Nanobody variants against a bAvd-like domain-containing protein

The target is a bAvd-like domain-containing protein from the Parcubacteria group.

Target sequence: MYNDFPKAHRYTLGGKIEDYFLGLLENIFISIYLPPETKIPRLITAISKLDGIKFFLQIAWENKCIPNEKYATLSENLNEIGRMLGGWKKGLENKEKKTPVEVHVDNEESIR

Starting nanobody sequence: EVQLLESGGGLVQPGGSLRLSCAASGFTSKIKMSSWVRQAPGKGPEWVSGILLNGGSIYYADSVKGRFTISRDNSKNTLYLQMNSLRAEDTAVYYCARPENPDGGSPGGYRGQGTLVTVSS

All structures and changes in binding described here are computational predictions, and none has been checked by measurement.

The first trial is P99L, in the binder's CDR3 (numbering is sequential along each chain and follows no antibody scheme). The proline rests against target F29 and M84. The variant outperforms the starting design in silico and becomes the reference. Leucine gives up F29, keeps M84 and reaches target I28, L85 and W88. Binder P102 meanwhile leaves target G87 and W88, while binder P107 settles against M84 and G87. The gain probably comes from filling this hydrophobic patch more completely, perhaps helped by the loop's rearrangement.

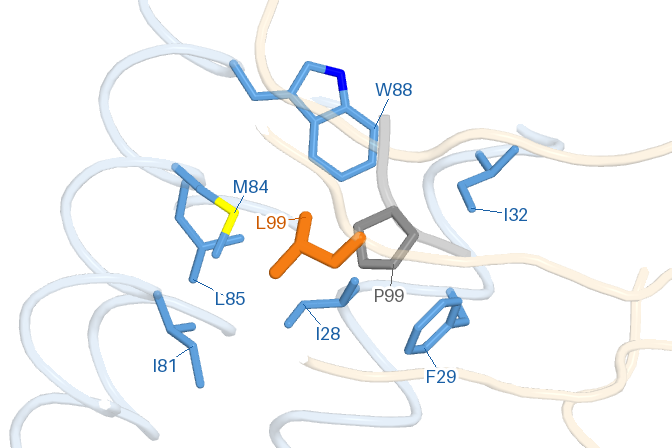
P99L is shown with the old side chain in gray, the new one in orange, and target I28, F29, I32, I81, M84, L85 and W88 in blue. In every panel, a dashed line is a polar contact in that particular model; some don't hold up in repeat predictions, and the text doesn't count them.

L99N puts a polar amide in place of the leucine that touches target I28, M84, L85 and W88. Predicted binding is far weaker, and leucine stays. Asparagine retains only M84, the binder shifts on the target, and binder M33 loses target L24, L25 and I81. An amide is costly to bury without hydrogen-bond partners, which likely makes it a poor match for this nonpolar surface.

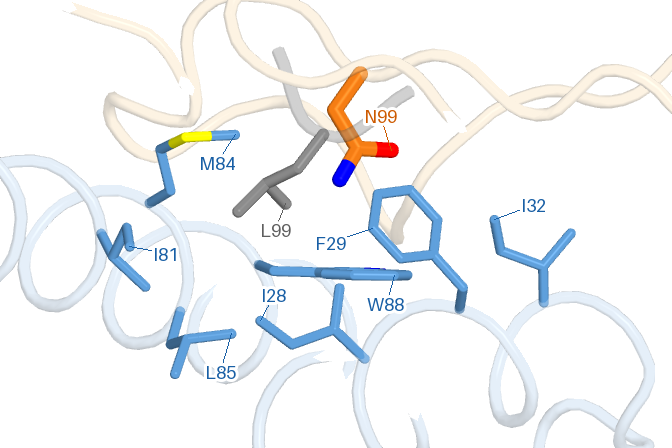
L99N is shown among target I28, F29, I32, I81, M84, L85 and W88.

G108L adds a large side chain to a CDR3 glycine that only grazes target W88. By the model, this variant is much less likely to bind than the reference. The leucine finds no lasting partner on the target, while binder M33 loses target L24 and L25 and binder L99 loses target L85. The added bulk may distort the loop and loosen the packing around it.

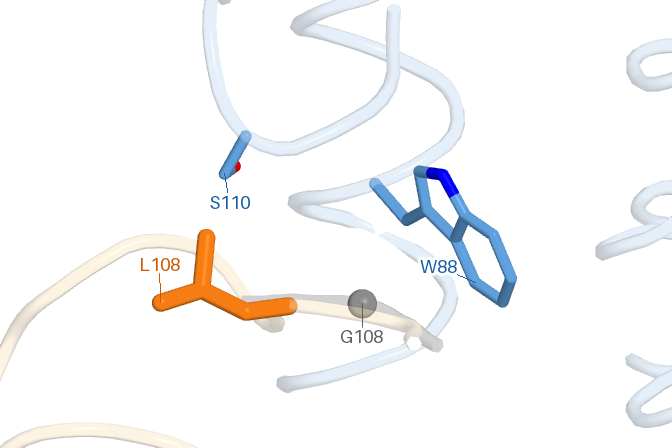
G108L appears with target W88 and S110.

Next door, G109A adds a methyl group to a glycine in light contact with target I32 and W88. Predicted affinity is essentially unchanged, so the reference keeps glycine. Alanine sits more firmly against both residues, but binder L99 loses target L85, and the two effects may cancel.

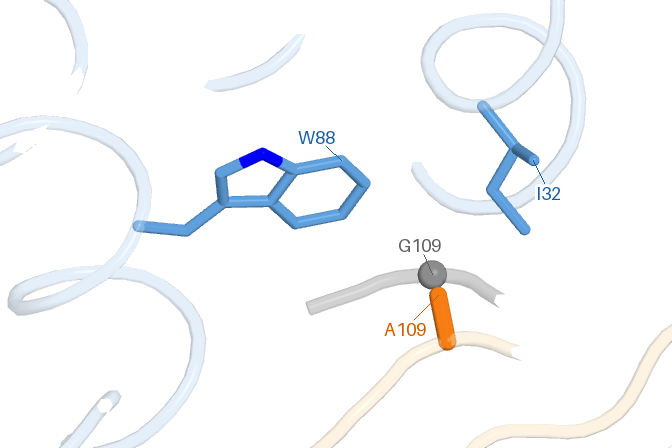
G109A is drawn beside target I32 and W88.

N101D places a negative charge on a CDR3 residue that lies against target M84. The variant is predicted to bind more tightly, and the reference now carries P99L/N101D. Aspartate keeps the M84 contact and forms a salt bridge with target R83. Since asparagine and aspartate have nearly the same shape, the charge pairing is the likely source of the gain.

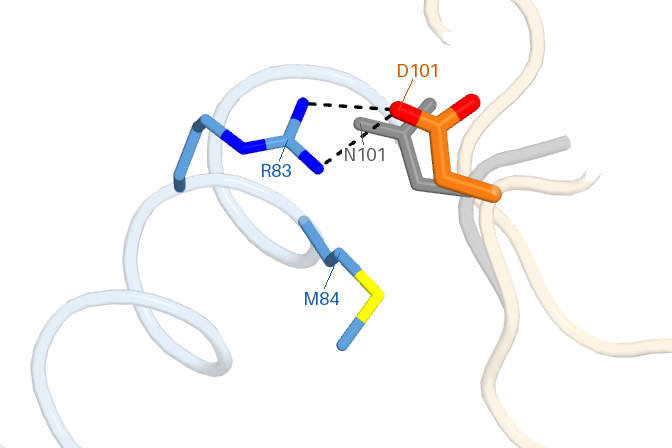
N101D is shown with target R83 and M84, with the old binder laid onto the new pose.

L99K introduces a long, positively charged side chain where leucine meets target I28, M84, L85 and W88. It underperforms the reference in silico by a wide margin. Lysine lies along target I32 and W88, the binding pose moves, and binder M33 trades target L24, L25 and I28 for I32, M84 and W88. As with asparagine, the hydrophobic patch seems to accommodate a polar group poorly.

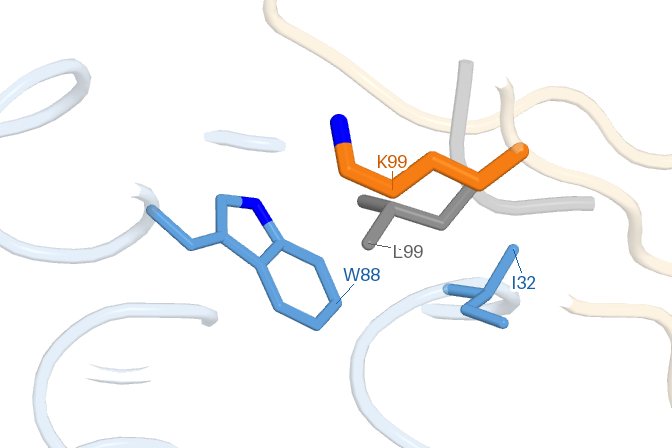
L99K is shown near target I32 and W88, with the old binder superimposed on the new pose.

G109L brings a bulkier side chain to the glycine that skims target I32 and W88. Predicted affinity is lower, and the mutation is dropped. Leucine engages both residues, and binder K32 gains a salt bridge with target E80, but binder L99 loses target L85 and W88. Taken with the alanine result, this suggests that position 109 has room for a methyl group, whereas a larger group competes with L99.

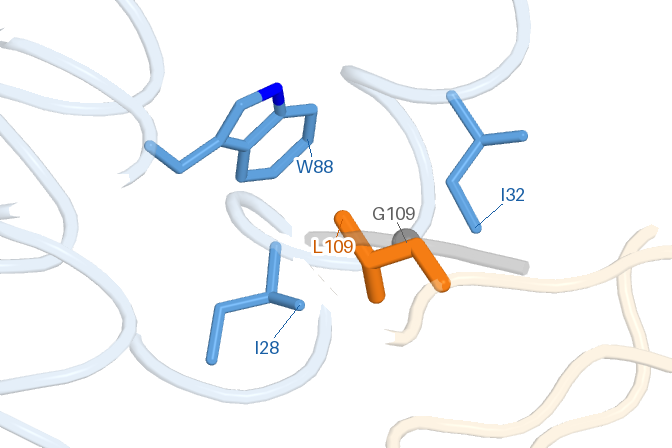
G109L appears with target I28, I32 and W88.

D101Y substitutes an aromatic ring for the aspartate that pairs with target R83 and touches M84. The variant is predicted to bind much more weakly, so aspartate remains. Tyrosine still contacts M84, but the salt bridge is gone and contacts shift elsewhere, with binder V37 losing target F29. Aspartate ranks above both neutral residues seen here, which supports a role for its charge, although tyrosine's size may add to the penalty.

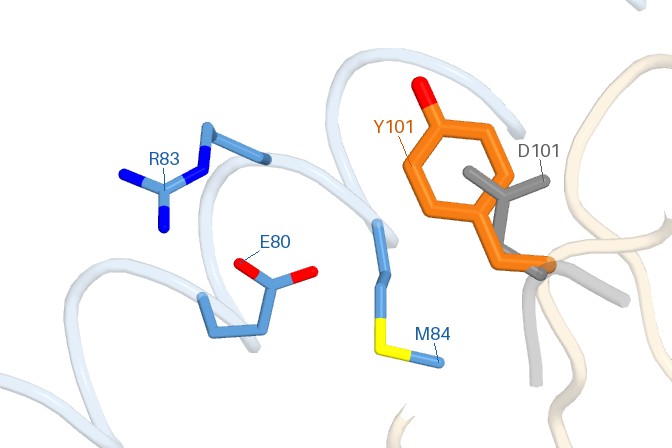
D101Y is drawn with target E80, R83 and M84.

In CDR2, Y59V shortens a residue that hydrogen-bonds to target E18 and lies across E18, F21, L22 and L25. Predicted binding is weaker than for the reference. Valine keeps L22 and L25 but no longer reaches E18 or F21. Hydrophobic character alone is apparently not enough, since tyrosine supplies both a broad ring to cover the helix and a hydroxyl that can bond to the glutamate.

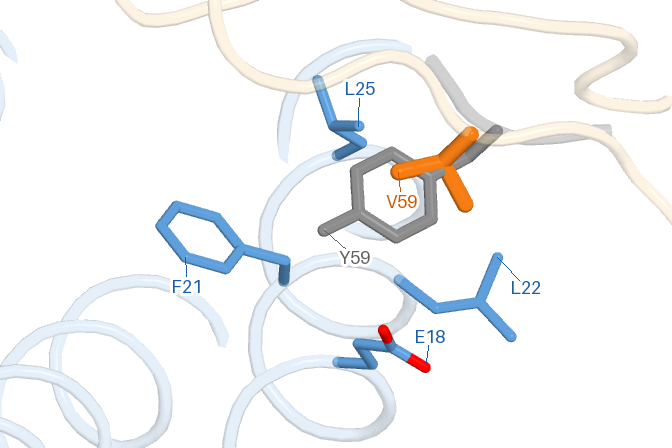
Y59V is shown against target E18, F21, L22 and L25.

L99I exchanges the leucine contacting target I28, M84, L85 and W88 for its isomer. Predicted affinity is far lower, and leucine is retained. Isoleucine keeps I28, M84 and W88 and adds target F29 and I32, but misses L85. Binder M33 also loses target L24 and L25, and binder V37 loses F29. Branching closer to the backbone probably changes how the side chain seats and disturbs its neighbours, so touching more residues need not mean a better fit.

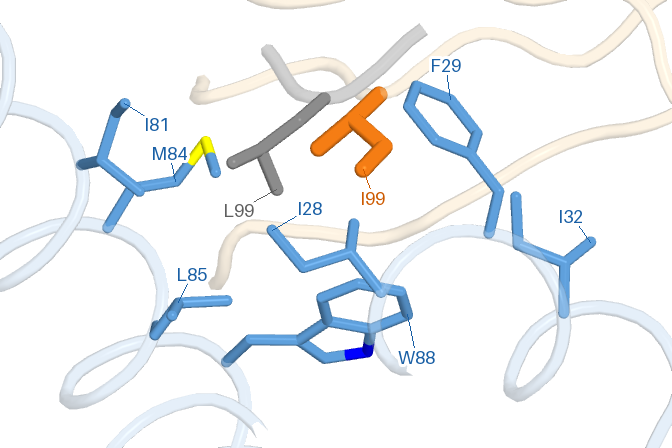
L99I appears among target I28, F29, I32, I81, M84, L85 and W88.

N54S alters a CDR2 residue that has no persistent contact with the target. The variant performs about as well as the reference in silico and is not carried forward. Serine makes no lasting contact either, and binder L53 loses target F21 at no evident cost. Either small polar residue seems acceptable here.

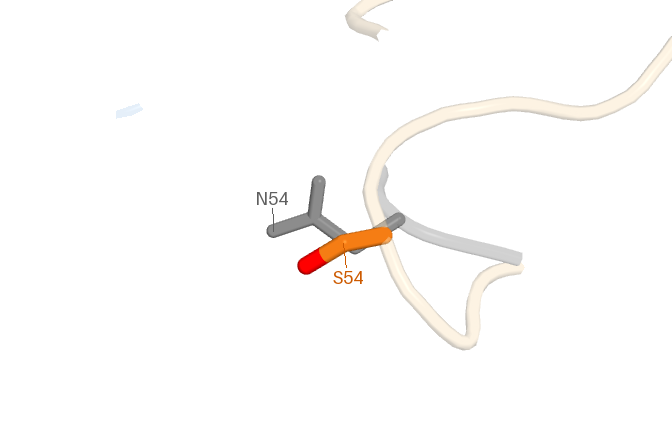
N54S is shown with no target residue close enough to be drawn.

In CDR1, S34I enlarges a serine that just brushes target F29. By the model, binding is about as likely as before, and the reference stands. Isoleucine remains at the fringe of F29, while binder W47 gains contact with that residue and binder L53 loses target F21. The extra hydrophobic surface presumably adds little because it hardly meets the target.

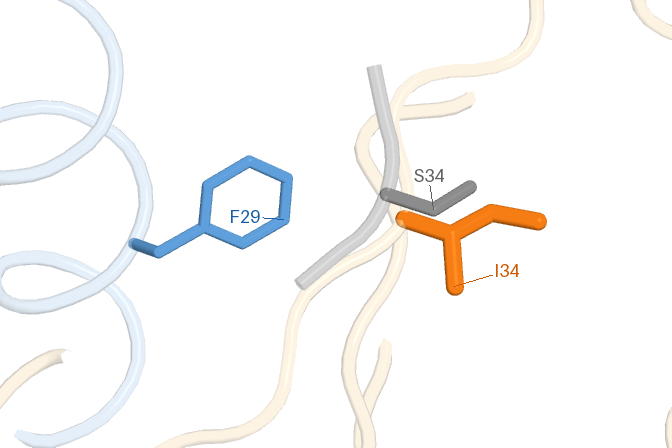
S34I is drawn beside target F29.

E100D removes a methylene group from a CDR3 glutamate in marginal contact with target M84. Predicted binding is stronger, making P99L/E100D/N101D the reference. Aspartate touches M84 just as lightly, and the hydrogen bond from binder Y59 to target E18 disappears, so the contacts do not explain the gain. One possibility is that the shorter side chain steadies the loop between binder L99 and D101.

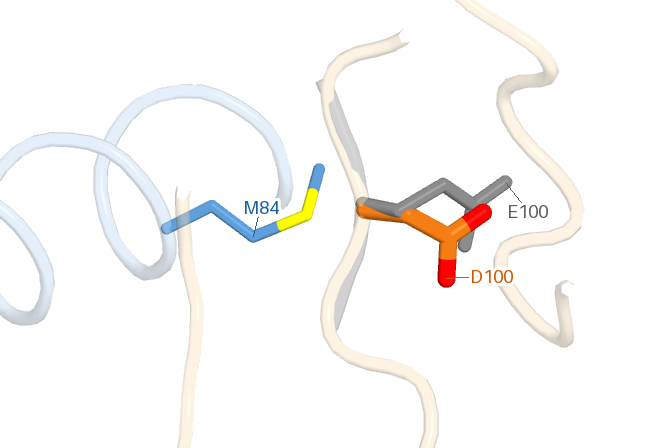
E100D appears with target M84.

D103S takes the charge off a CDR3 position that makes no sustained contact with the target. The variant heavily underperforms the reference in silico. Serine is equally detached and no other contact changes, which leaves the result unexplained by the interface. The aspartate may support the loop's conformation or contribute through longer-range electrostatics.

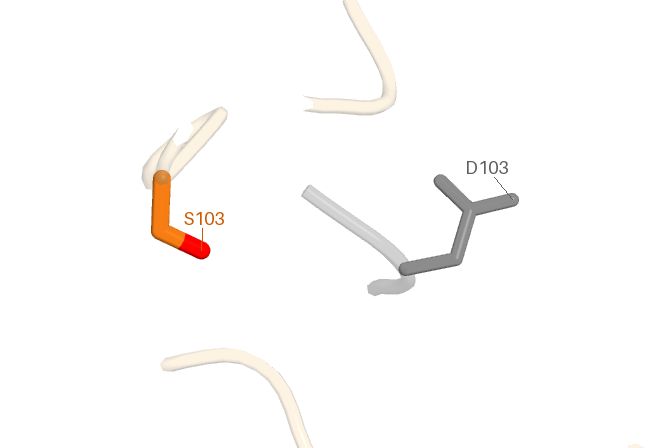
D103S is shown with the old binder laid onto the new pose and no target residue near enough to draw.

S35L puts a larger, nonpolar side chain on a CDR1 serine that sits against target F29. This variant is less likely to bind, by the model, and serine is kept. Leucine also contacts F29, as binder P45 and W47 now do, but binder M33 loses target L24 and F29 and binder I31 loses target I81. A small residue here probably leaves room for the phenylalanine ring and lets the rest of CDR1 stay close.

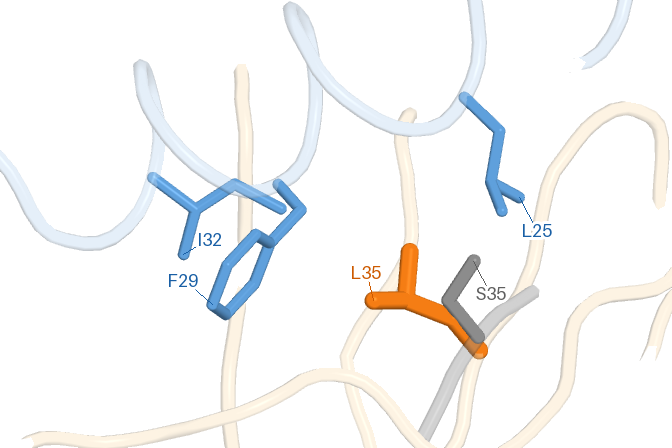
S35L is drawn with target L25, F29 and I32.

D100G removes the side chain of the aspartate that lightly touches target M84. The variant is predicted to bind more weakly than the reference. Glycine has the same glancing contact, so the interface offers no explanation. With both glutamate and glycine ranking below aspartate, a short acidic side chain may hold the loop in shape better than a longer one or none.

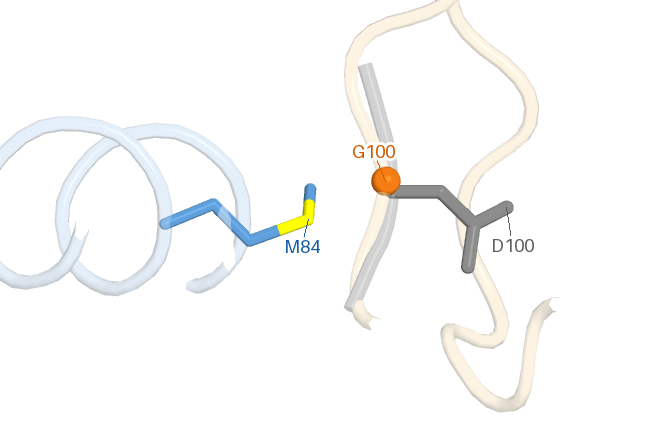
D100G is shown beside target M84.

G108S gives a small polar side chain to the glycine at the edge of target W88. It underperforms in silico, and glycine stays. Serine likewise only grazes W88, and no change in contacts accounts for the loss. Because serine costs less than leucine does here, the loop may need glycine's backbone freedom or have little room for any side chain.

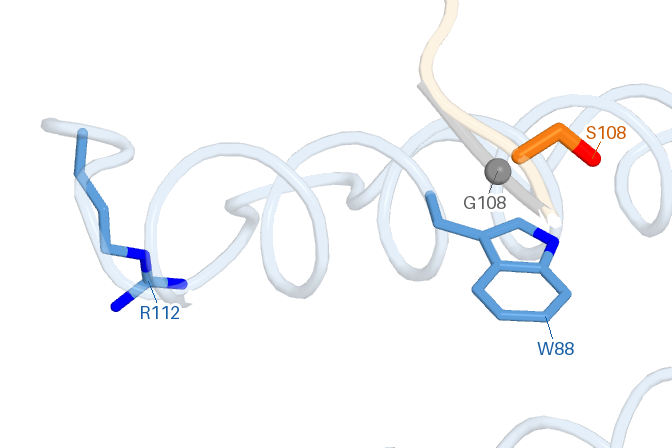
G108S appears with target W88 and R112.

R98I replaces an arginine near the base of CDR3 that makes only slight contact with target F29. Predicted affinity is lower, and the mutation is set aside. Isoleucine stays just as peripheral to F29, but binder I31 loses target N77, E80 and I81, while binder K32 comes against E80. The arginine may therefore act indirectly, by helping to position CDR1 against that helix.

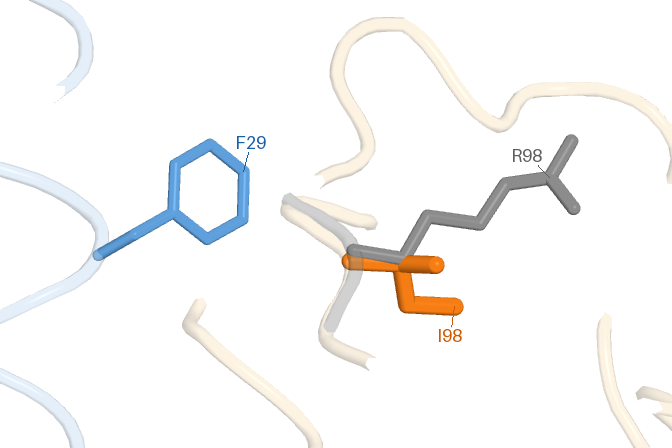
R98I is drawn next to target F29.

The best design overall is P99L/E100D/N101D. It far outperforms the starting design in silico, and its interface is modelled with confidence.

Final nanobody sequence: EVQLLESGGGLVQPGGSLRLSCAASGFTSKIKMSSWVRQAPGKGPEWVSGILLNGGSIYYADSVKGRFTISRDNSKNTLYLQMNSLRAEDTAVYYCARLDDPDGGSPGGYRGQGTLVTVSS

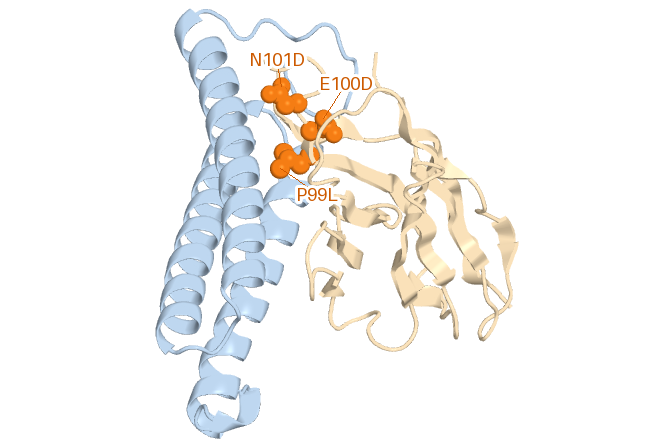
The whole final complex is shown with the target in pale blue, the binder in pale orange and the side chains changed by P99L/E100D/N101D as orange spheres.

The predictions favor a binder that covers the largely hydrophobic face formed by two helical stretches of the target, E18 to Y33 and N77 to W88. Binder M33 and L99 span both stretches. Position 99 is best served by leucine, lying against target I28, M84, L85 and W88, and position 101 by an aspartate that pairs with target R83. Binder I31 and P107 add further contact along that same helix.

Along the other helix, the predictions favor tyrosine over valine at binder position 59, covering target E18, F21, L22 and L25, and a small residue at binder position 35 beside target F29. The binder's framework residues V37, P45, Y95 and R111 surround target Y33, binder W47 covers target L22, L25, E26 and I30, and binder A97 meets F29, though none of these positions is varied here.

Binder residues with little direct contact also matter, and the model prefers R98, D100, D103 and G108 to the alternatives tried, possibly because they shape the loops. S34I, N54S and G109A are tolerated without predicted benefit. The changes to avoid, by the model, are polar, charged or beta-branched side chains at binder position 99, loss of the aspartates at 100, 101 or 103, added side chains at 108, and leucine-sized bulk at 35 or 109, where new contacts come at the expense of existing ones.